# Shaping a nanobody against an HPF/RaiA family protein

The target was a ribosome-associated protein of the HPF/RaiA family from Bacteroidota, or possibly one domain of it.

Target sequence: MKIQFNTDKTIIGDERHEDFFTSQIATELDRFQSHISRIEAHLSDENGKKKGIGDMRCLLEARIEGKQPIAVSFQANTMEQAVSGALEKLKASLNTIIGHMQNH

Starting nanobody: QVQLVESGGGSVQAGGSLRLSCAASGVISSIVTMGWFRQAPGKQREFVAAISVKYGNAYYADSVKGRFTITRDNAKNTMYLQMDSLKPEDTAVYYCNAIARIGGGGYELYWGQGTQVTVSS

Backbone model:
């Protein structure tokens, strides 16, 4: 499973943050890895201001073998909350889609 | 291209200690994070601890904070998990992992084969 993590121009990218969030994504989606070829993550600041208190949005796209890609997003006050919320939404969607594949 | 080998598992009584090791070899210069995960029978694999290779900052699951300590020996490319005050709930197969940065902004995930930890009451 390959993971690409991107931030928009208004977020100062810290390698420490990218490494941690990439690790979080990899581990939380690992049980789906046989079905996922690629994860694309995008983190953005929705209010465009750089005061650390703003609307953060995480967009996750999963490329699933034999299916159309799934995309989810979640908006929160911090980067950590945005990523965690998006992951929960993506896991819920993956459980549904992969459960249907296994049951049929 | 990364190989991970765990060691140090075993059986102890509740309240005891164990130290796990994970040696990394192969193309290790691209590793950005190493960590420990565990899986009890019939349960999902869960996060235990992680350490940044470059910065050395450590992260822990709430269930192990204050009891487990993750460290890394840069010279040996070996990660350690010191497990103190062990509980029966810590019984699981413990896996080390590594996350490597690959070209094009991608990442690859590597797993060890696992080492059994059994804590009896």
């Amino acid at each position: 499973m390959k993971i690409q993590f991107n931030t928009d121009k208004t977020i100062i990218g810290d390698e420490r943050h990218e490494d941690f969030f990439t690790s979080q994504i990899a581990t939380e989606l690992d049980r789906f890895q046989s079905h996922i070829s690629r994860i694309e993550a995008h983190l953005s600041d929705e209010n465009g201001k750089k005061k650390g208190i703003g609307d953060m949005r995480c967009l996750l796209e999963a490329r699933i073998e034999g299916k159309q890609p799934i995309a989810v997003s979640f908006q929160a006050n911090t980067m950590e909350q945005a990523v965690s919320g998006a992951l929960e939404k993506l896991k819920a969607s993956l459980n549904t889609i992969i459960g249907h594949m296994q049951n049929h | 291209q990364v190989q991970l080998v765990e060691s140090g598992g075993g059986s102890v009584q509740a309240g005891g200690s164990l130290r796990l090791s994970c040696a990394a070899s192969g193309v290790i210069s691209s590793i950005v994070t190493m960590g420990w995960f565990r899986q009890a029978p019939g349960k999902q694999r869960e996060f235990v601890a992680a350490i940044s290779v470059k910065y050395g900052n450590a992260y822990y699951a709430d269930s192990v904070k204050g009891r487990f300590t993750i460290t890394r020996d840069n010279a040996k490319n070996t990660m350690y998990l010191q497990m103190d005050s062990l509980k029966p709930e810590d019984t699981a197969v413990y896996y080390c992992n590594a996350i490597a940065r690959i070209g094009g902004g991608g990442y690859e995930l590597y797993w060890g084969q696992g080492t059994q930890v059994t804590v009896s009451s």

The site lay along a helical face of the target, from Glu15 to Gln33, and a neighbouring strand, Lys2 to Phe5. The helix offered acidic side chains (Glu15, Glu18, Asp19, Asp30), basic ones (Arg16, Arg31) and an uncharged middle around Phe20 and Ser23. All three nanobody CDRs and part of the framework met this surface.

Every structure and effect on binding described here was computed, and none was tested experimentally. Numbering runs sequentially along each chain, without an antibody scheme. Every mutation was made in the binder, on the best design at that point, called the parent.

## 1. p.Asn97Leu

Asn97, at the base of CDR3, only grazed the target's Thr27. Against the parent, p.Asn97Leu was predicted to leave a poorer binder, and it was dropped. The variant could not be placed reliably on the target. So faint a contact did not explain the loss, though asparagine may have helped support the loop.

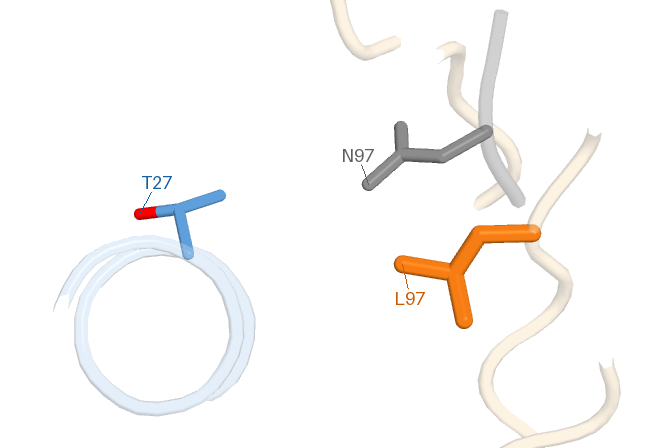
The site of p.Asn97Leu near target Thr27, with the old side chain gray, the new one orange and target residues blue. Only one of the repeated predictions is pictured each time, with dashes for its possible hydrogen bonds; the text follows the consensus of the predictions, so the two can differ.

## 2. p.Thr33Arg

Thr33 in CDR1 made a hydrogen bond to the target's Ser23. The modelled effect of p.Thr33Arg on binding was a large reduction, so the parent stayed. No dependable pose emerged. Although the target's Asp19 was nearby, a long, charged side chain may have been costly to bury against the uncharged Phe20 and Ser23.

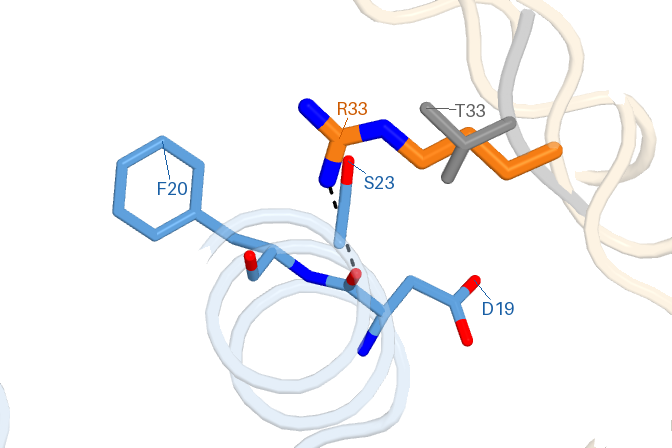
The site of p.Thr33Arg with target Asp19, Phe20 and Ser23.

## 3. p.Tyr55Arg

Tyr55 in CDR2 hydrogen-bonded to the target's Glu15 and lay against both Glu15 and Arg16. When the binder was changed by p.Tyr55Arg, predicted binding was impaired, and the mutation was discarded. Its pose was uncertain. Arginine might have paired with Glu15, but it probably also put a positive charge beside Arg16, where a ring had rested.

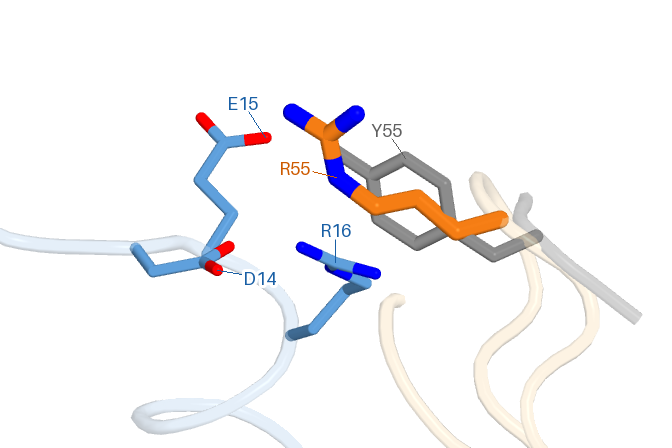
The site of p.Tyr55Arg with target Asp14, Glu15 and Arg16.

## 4. p.Tyr59Pro

Tyr59 in CDR2 rested against the target's Phe20. The binder with p.Tyr59Pro was predicted to roughly match the parent, which was retained. Proline still touched Phe20, while the binder's Thr33 gained contact with Asp19 and Phe20, and its Ala50 with Phe20. These neighbours may have compensated for the missing aromatic ring.

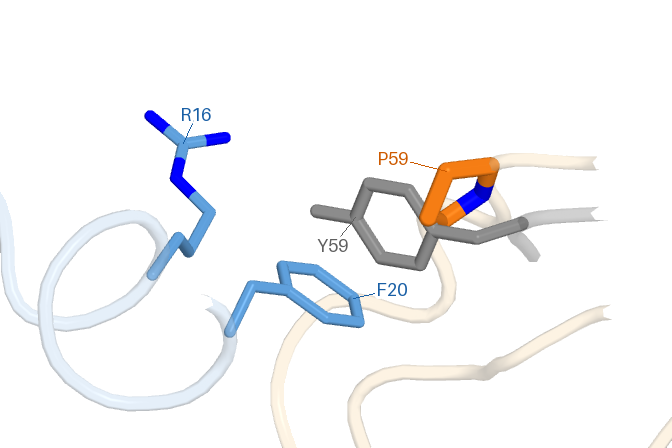
The site of p.Tyr59Pro with target Arg16 and Phe20.

## 5. p.Tyr107Trp

Tyr107 in CDR3 formed a backbone-to-backbone hydrogen bond with the target's Ile3 and nestled against Ile3 and Thr22. For the p.Tyr107Trp variant, the modelled interface bound about as well, and the parent stayed. Tryptophan kept the Thr22 contact but lost those with Ile3. A large ring against the helix was apparently enough here.

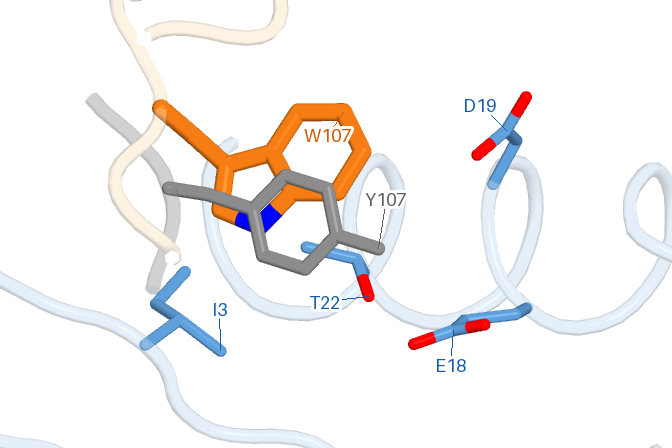
The site of p.Tyr107Trp with target Ile3, Glu18, Asp19 and Thr22.

## 6. p.Leu109Lys

Leu109 in CDR3 covered the target's Ala26 and Asp30. Where p.Leu109Lys was made, predicted affinity slipped, so leucine was kept. The model gave no trustworthy pose. Any attraction between lysine and Asp30 was probably outweighed by the loss of a branched, nonpolar cover for Ala26.

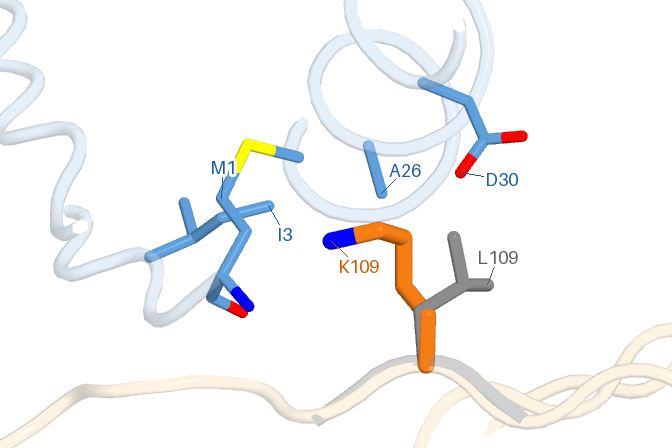
The p.Leu109Lys variant laid onto the parent's pose, with target Met1, Ile3, Ala26 and Asp30.

## 7. p.Gly105Asn

Gly105 in CDR3 brushed the target's strand at Ile3, Gln4 and Phe5. Against the parent, p.Gly105Asn was predicted to leave binding essentially unchanged, and it was not adopted. Asparagine made a main-chain hydrogen bond with Ile3 and another bond to Gln4, while the binder's Ala50 reached Phe20. Exposed hydrogen bonds often merely replace bonds to water, which may explain the lack of gain.

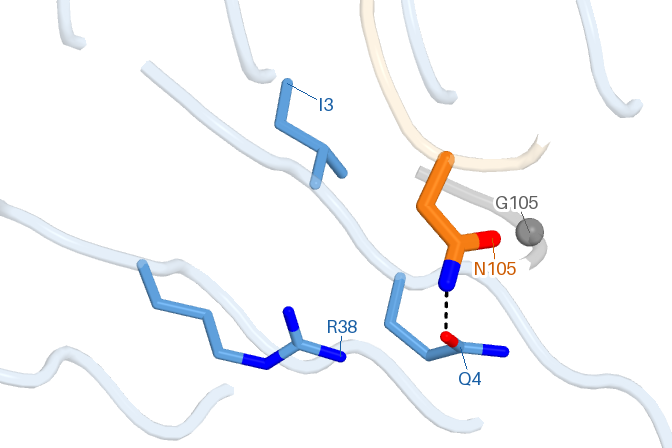
The site of p.Gly105Asn with target Ile3, Gln4 and Arg38.

## 8. p.Tyr55His

Tyr55 still bonded to the target's Glu15 and leaned on Glu15 and Arg16. The computed effect of p.Tyr55His was about neutral, leaving the parent in place. Histidine kept only the Arg16 contact, and the binder's Ala50 met Phe20. Taken with the arginine variant, this suggested that a largely uncharged ring beside Arg16 mattered more than the bond to Glu15.

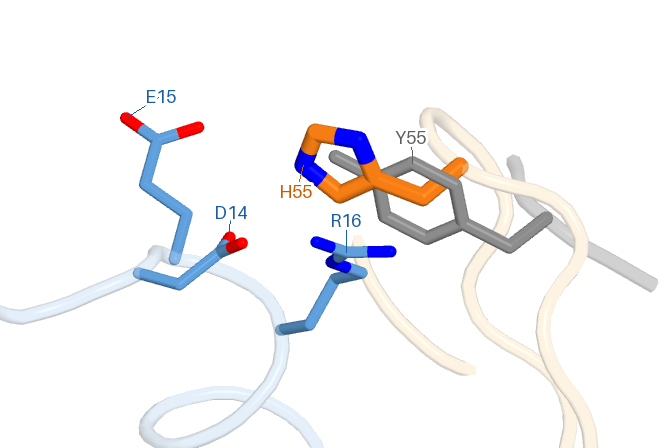
The site of p.Tyr55His with target Asp14, Glu15 and Arg16.

## 9. p.Lys54Ile

Lys54 in CDR2 formed a salt bridge with the target's Glu15. The binder was changed by p.Lys54Ile, and predicted binding suffered, so lysine stayed. The variant had no well-defined pose. Isoleucine could not pair with a carboxylate, and this acidic end of the helix likely needed a positive partner.

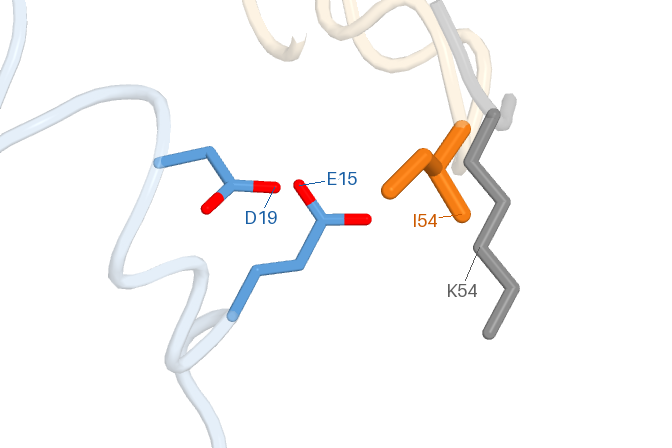
The site of p.Lys54Ile with target Glu15 and Asp19.

## 10. p.Asn97Ser

Asn97 had only its marginal contact with the target's Thr27. The binder with p.Asn97Ser was predicted to underperform the parent and was set aside. Its placement was unreliable. Since both a nonpolar and a small polar replacement had fared worse, asparagine may have had a specific structural role that the interface contacts did not reveal.

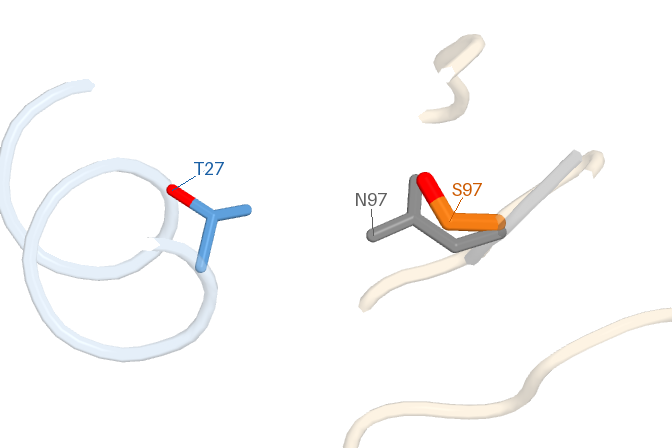
The p.Asn97Ser variant laid onto the parent's pose, with target Thr27.

## 11. p.Tyr107Gly

Tyr107 spanned the target's strand and helix, touching Ile3 and Thr22. For the p.Tyr107Gly variant, the interface was predicted to bind far worse, and tyrosine was retained. No convincing pose was found. Glycine can still make backbone bonds, and tryptophan had managed without the one to Ile3, so lost side-chain bulk and a floppier loop were the likelier causes.

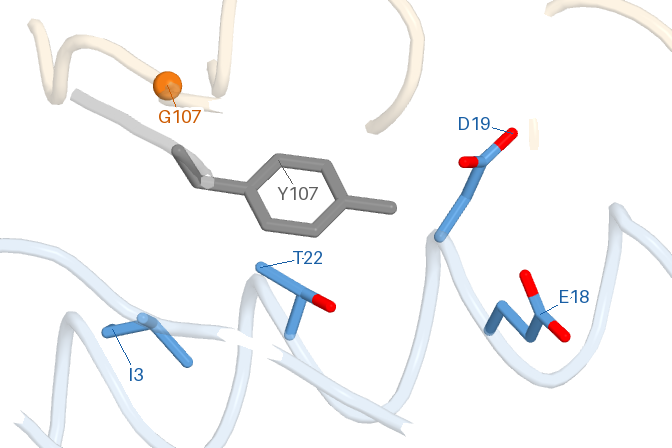
The site of p.Tyr107Gly with target Ile3, Glu18, Asp19 and Thr22.

## 12. p.Tyr59Phe

Tyr59 lay against the target's Phe20. Where p.Tyr59Phe was made, predicted affinity was more or less preserved, and the parent stayed. Phenylalanine touched His17 as well as Phe20, and the binder's Phe47 also met Phe20. The tyrosine hydroxyl seemed to contribute little in this parent.

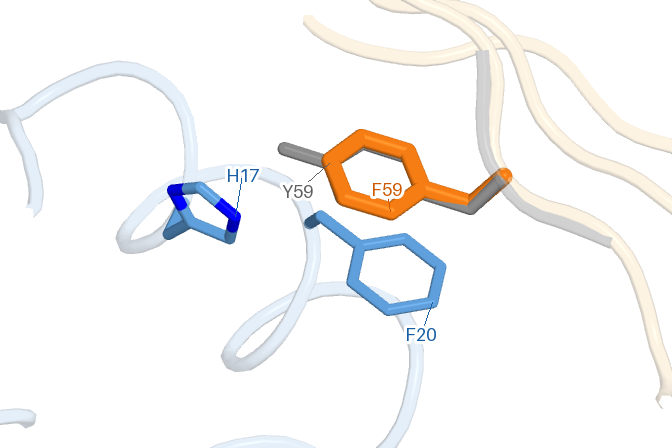
The site of p.Tyr59Phe with target His17 and Phe20, the parent laid onto the new pose.

## 13. p.Tyr59Asp

Tyr59's partner was again the target's Phe20. Against the parent, p.Tyr59Asp was predicted to give a similar binder, and it was not carried forward. Aspartate hardly reached Phe20, but the binder's Asn57 now lay against it. With three very different replacements tolerated, position 59 looked permissive, perhaps because neighbours could cover Phe20.

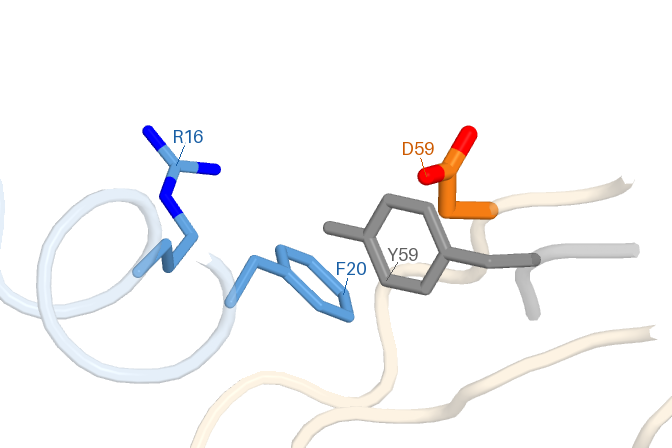
The site of p.Tyr59Asp with target Arg16 and Phe20.

## 14. p.Gly106Val

Gly106 in CDR3 made only glancing contact with the target's Ile3. The modelled effect of p.Gly106Val on binding was an improvement, and this design became the parent. Valine itself just skimmed Met1 and Lys2, but the flanking residues gained backbone-to-backbone hydrogen bonds, Gly105 with the target's Ile3 and Tyr107 with its Met1. Valine favors extended conformations, so it probably helped this glycine-rich loop lie along the target's strand.

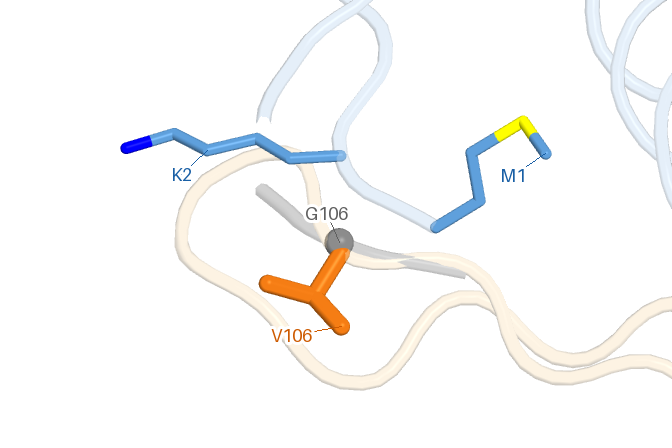
The site of p.Gly106Val with target Met1 and Lys2, the parent laid onto the new pose.

## 15. p.Gly105His

Gly105 now paired its backbone with that of the target's Ile3. When the binder was changed by p.Gly105His, predicted binding weakened, so the valine parent stayed. Histidine paired with the backbone of Phe5 instead, and both bonded to and lay against Glu18. The binder's Tyr107 gained a backbone bond to Ile3 and contact with Glu18, and its Ile102 met Lys2. However, Thr33 lost its hold on the target's Ser23, and Tyr55 its packing on Glu15. The shifted strand pairing may have come at the expense of the helix contacts.

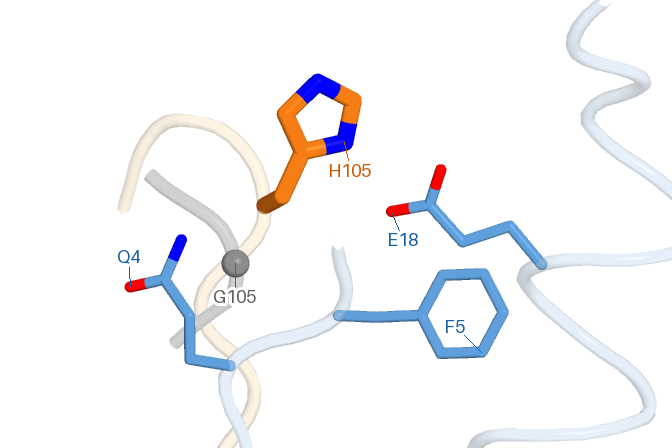
The site of p.Gly105His with target Gln4, Phe5 and Glu18, the parent laid onto the new pose.

## 16. p.Val32Phe

Val32 in CDR1 sat against the target's Asp19. The binder with p.Val32Phe was predicted to perform much like the parent, which was kept. Phenylalanine touched the same residue, while the binder's Thr33 lost its hydrogen bond to Ser23. The extra bulk apparently found no useful new surface.

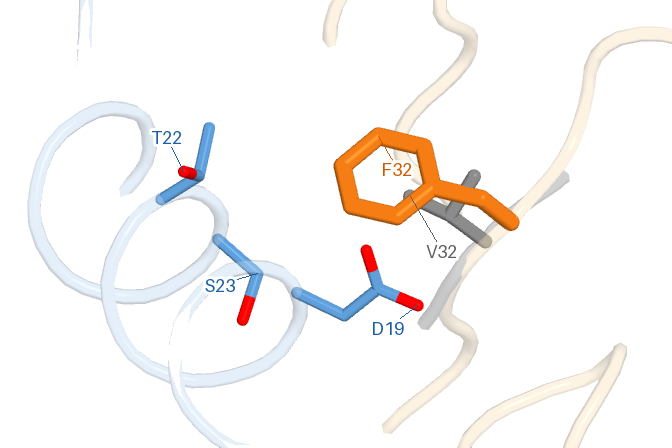
The site of p.Val32Phe with target Asp19, Thr22 and Ser23.

## 17. p.Thr33Tyr

Thr33 both touched and hydrogen-bonded to the target's Ser23. For the p.Thr33Tyr variant, the modelled interface bound better, and it became the parent, carrying Val106 with it. Tyrosine spread across Asp19, Phe20 and Ser23, and the pose shifted. In the framework, Phe37 met the target's Asp30, Gln44 met Arg31, and Arg45 regained the salt bridge with Asp30 seen in the starting design. Meanwhile, Tyr55 let go of Glu15 and Gly105 lost its backbone bond to Ile3.

A broad, neutral ring probably suited this patch better than either small threonine or charged arginine, though the repositioned framework may have contributed too.

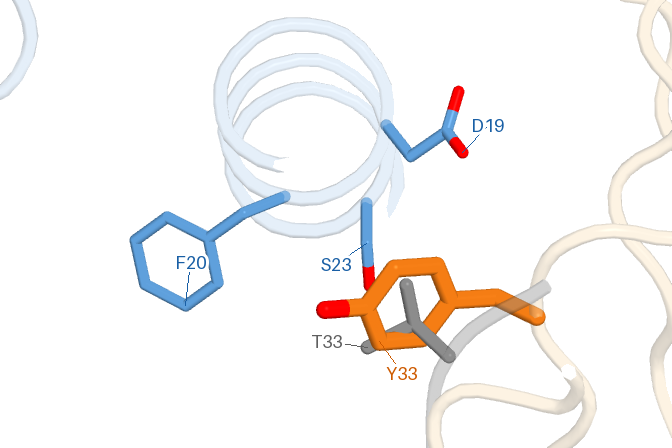
The site of p.Thr33Tyr with target Asp19, Phe20 and Ser23.

## 18. p.Asn57Asp

Asn57 in CDR2 made a hydrogen bond to the target's Arg16 in this parent. Where p.Asn57Asp was made, predicted affinity climbed steeply, and the mutation joined Tyr33 and Val106 in the new parent. Aspartate turned that bond into a salt bridge. The binder's Tyr55 recovered its bond to Glu15, and Tyr59 bonded to the side chain and backbone of Ser23, although Tyr107 lost contact with Asp19. Adding a complementary charge with almost no change in shape likely anchored CDR2.

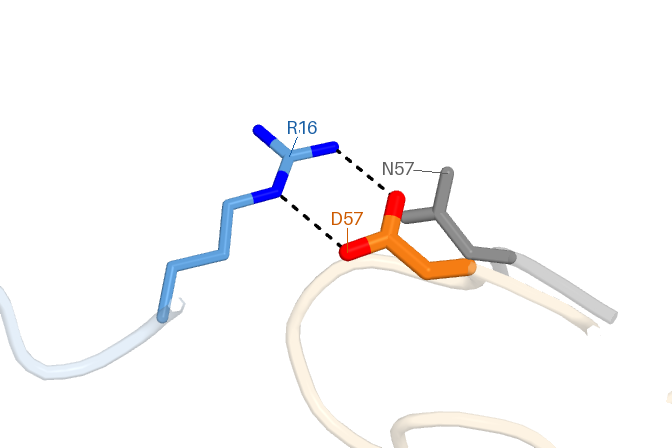
The site of p.Asn57Asp with target Arg16.

## 19. p.Gly105His

In this parent, Gly105 used its backbone to bond with the target's Gln4 and with the backbone of Phe5. Against the parent, p.Gly105His was predicted to leave binding about the same, and glycine stayed. Histidine kept the Phe5 pairing and both bonded to and touched Glu18. The binder's Arg101 gained a salt bridge with Glu18 and its Val106 met Gln4, but Tyr59 lost its contacts with Ser23.

This mutation had lowered predicted binding in design 15. Here the parent was already paired with Phe5, so histidine may have demanded less rearrangement.

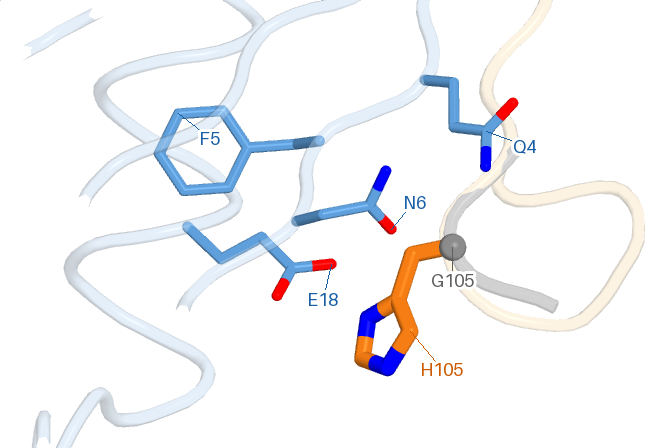
The site of p.Gly105His with target Gln4, Phe5, Asn6 and Glu18.

## What the target wanted from a binder

The best design was design 18, which combined p.Thr33Tyr, p.Asn57Asp and p.Gly106Val. It was predicted to bind far better than the starting nanobody, and its interface was modelled with confidence.

Final sequence: QVQLVESGGGSVQAGGSLRLSCAASGVISSIVYMGWFRQAPGKQREFVAAISVKYGDAYYADSVKGRFTITRDNAKNTMYLQMDSLKPEDTAVYYCNAIARIGGGVYELYWGQGTQVTVSS

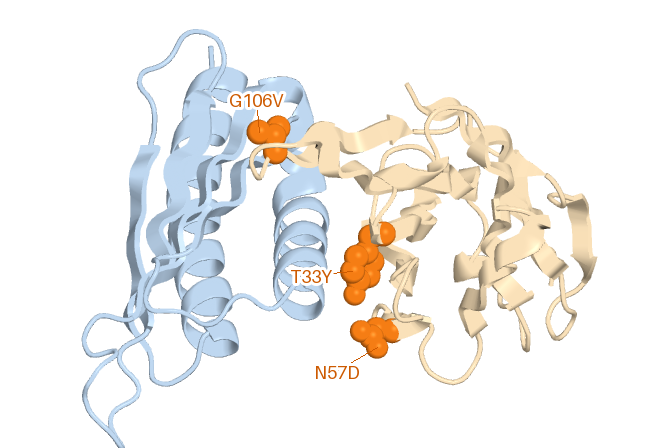
The whole final complex, with the target pale blue, the binder pale orange and the side chains that differ from the start as orange spheres.

At the start of the target's helix, the predictions favored matched charges: binder Lys54 facing Glu15, and binder Asp57 facing Arg16, with a ring such as tyrosine or histidine at position 55. In the final model, the binder's Arg101 also bridged to Glu15 and Asp19, and its Arg45 to Asp30 farther along, though neither position was varied.

In the middle of the helix, the predictions favored broad, uncharged side chains: Tyr33 over the target's Asp19, Phe20 and Ser23, a large aromatic at 107 against Thr22, and Leu109 over Ala26. Along the target's strand, they favored backbone pairing by CDR3, apparently helped by valine at 106. Side chains at 105 brought new contacts without predicted gain. Position 32 accepted phenylalanine, and 59 was permissive, although it was varied only before Tyr59 acquired its hydrogen bonds.

The predictions argued against arginine at binder positions 33 and 55 and lysine at 109, even with an acidic target residue nearby. They also disfavored removing the charge at 54, stripping the ring from 107, and replacing Asn97 with leucine or serine, however little it appeared to touch.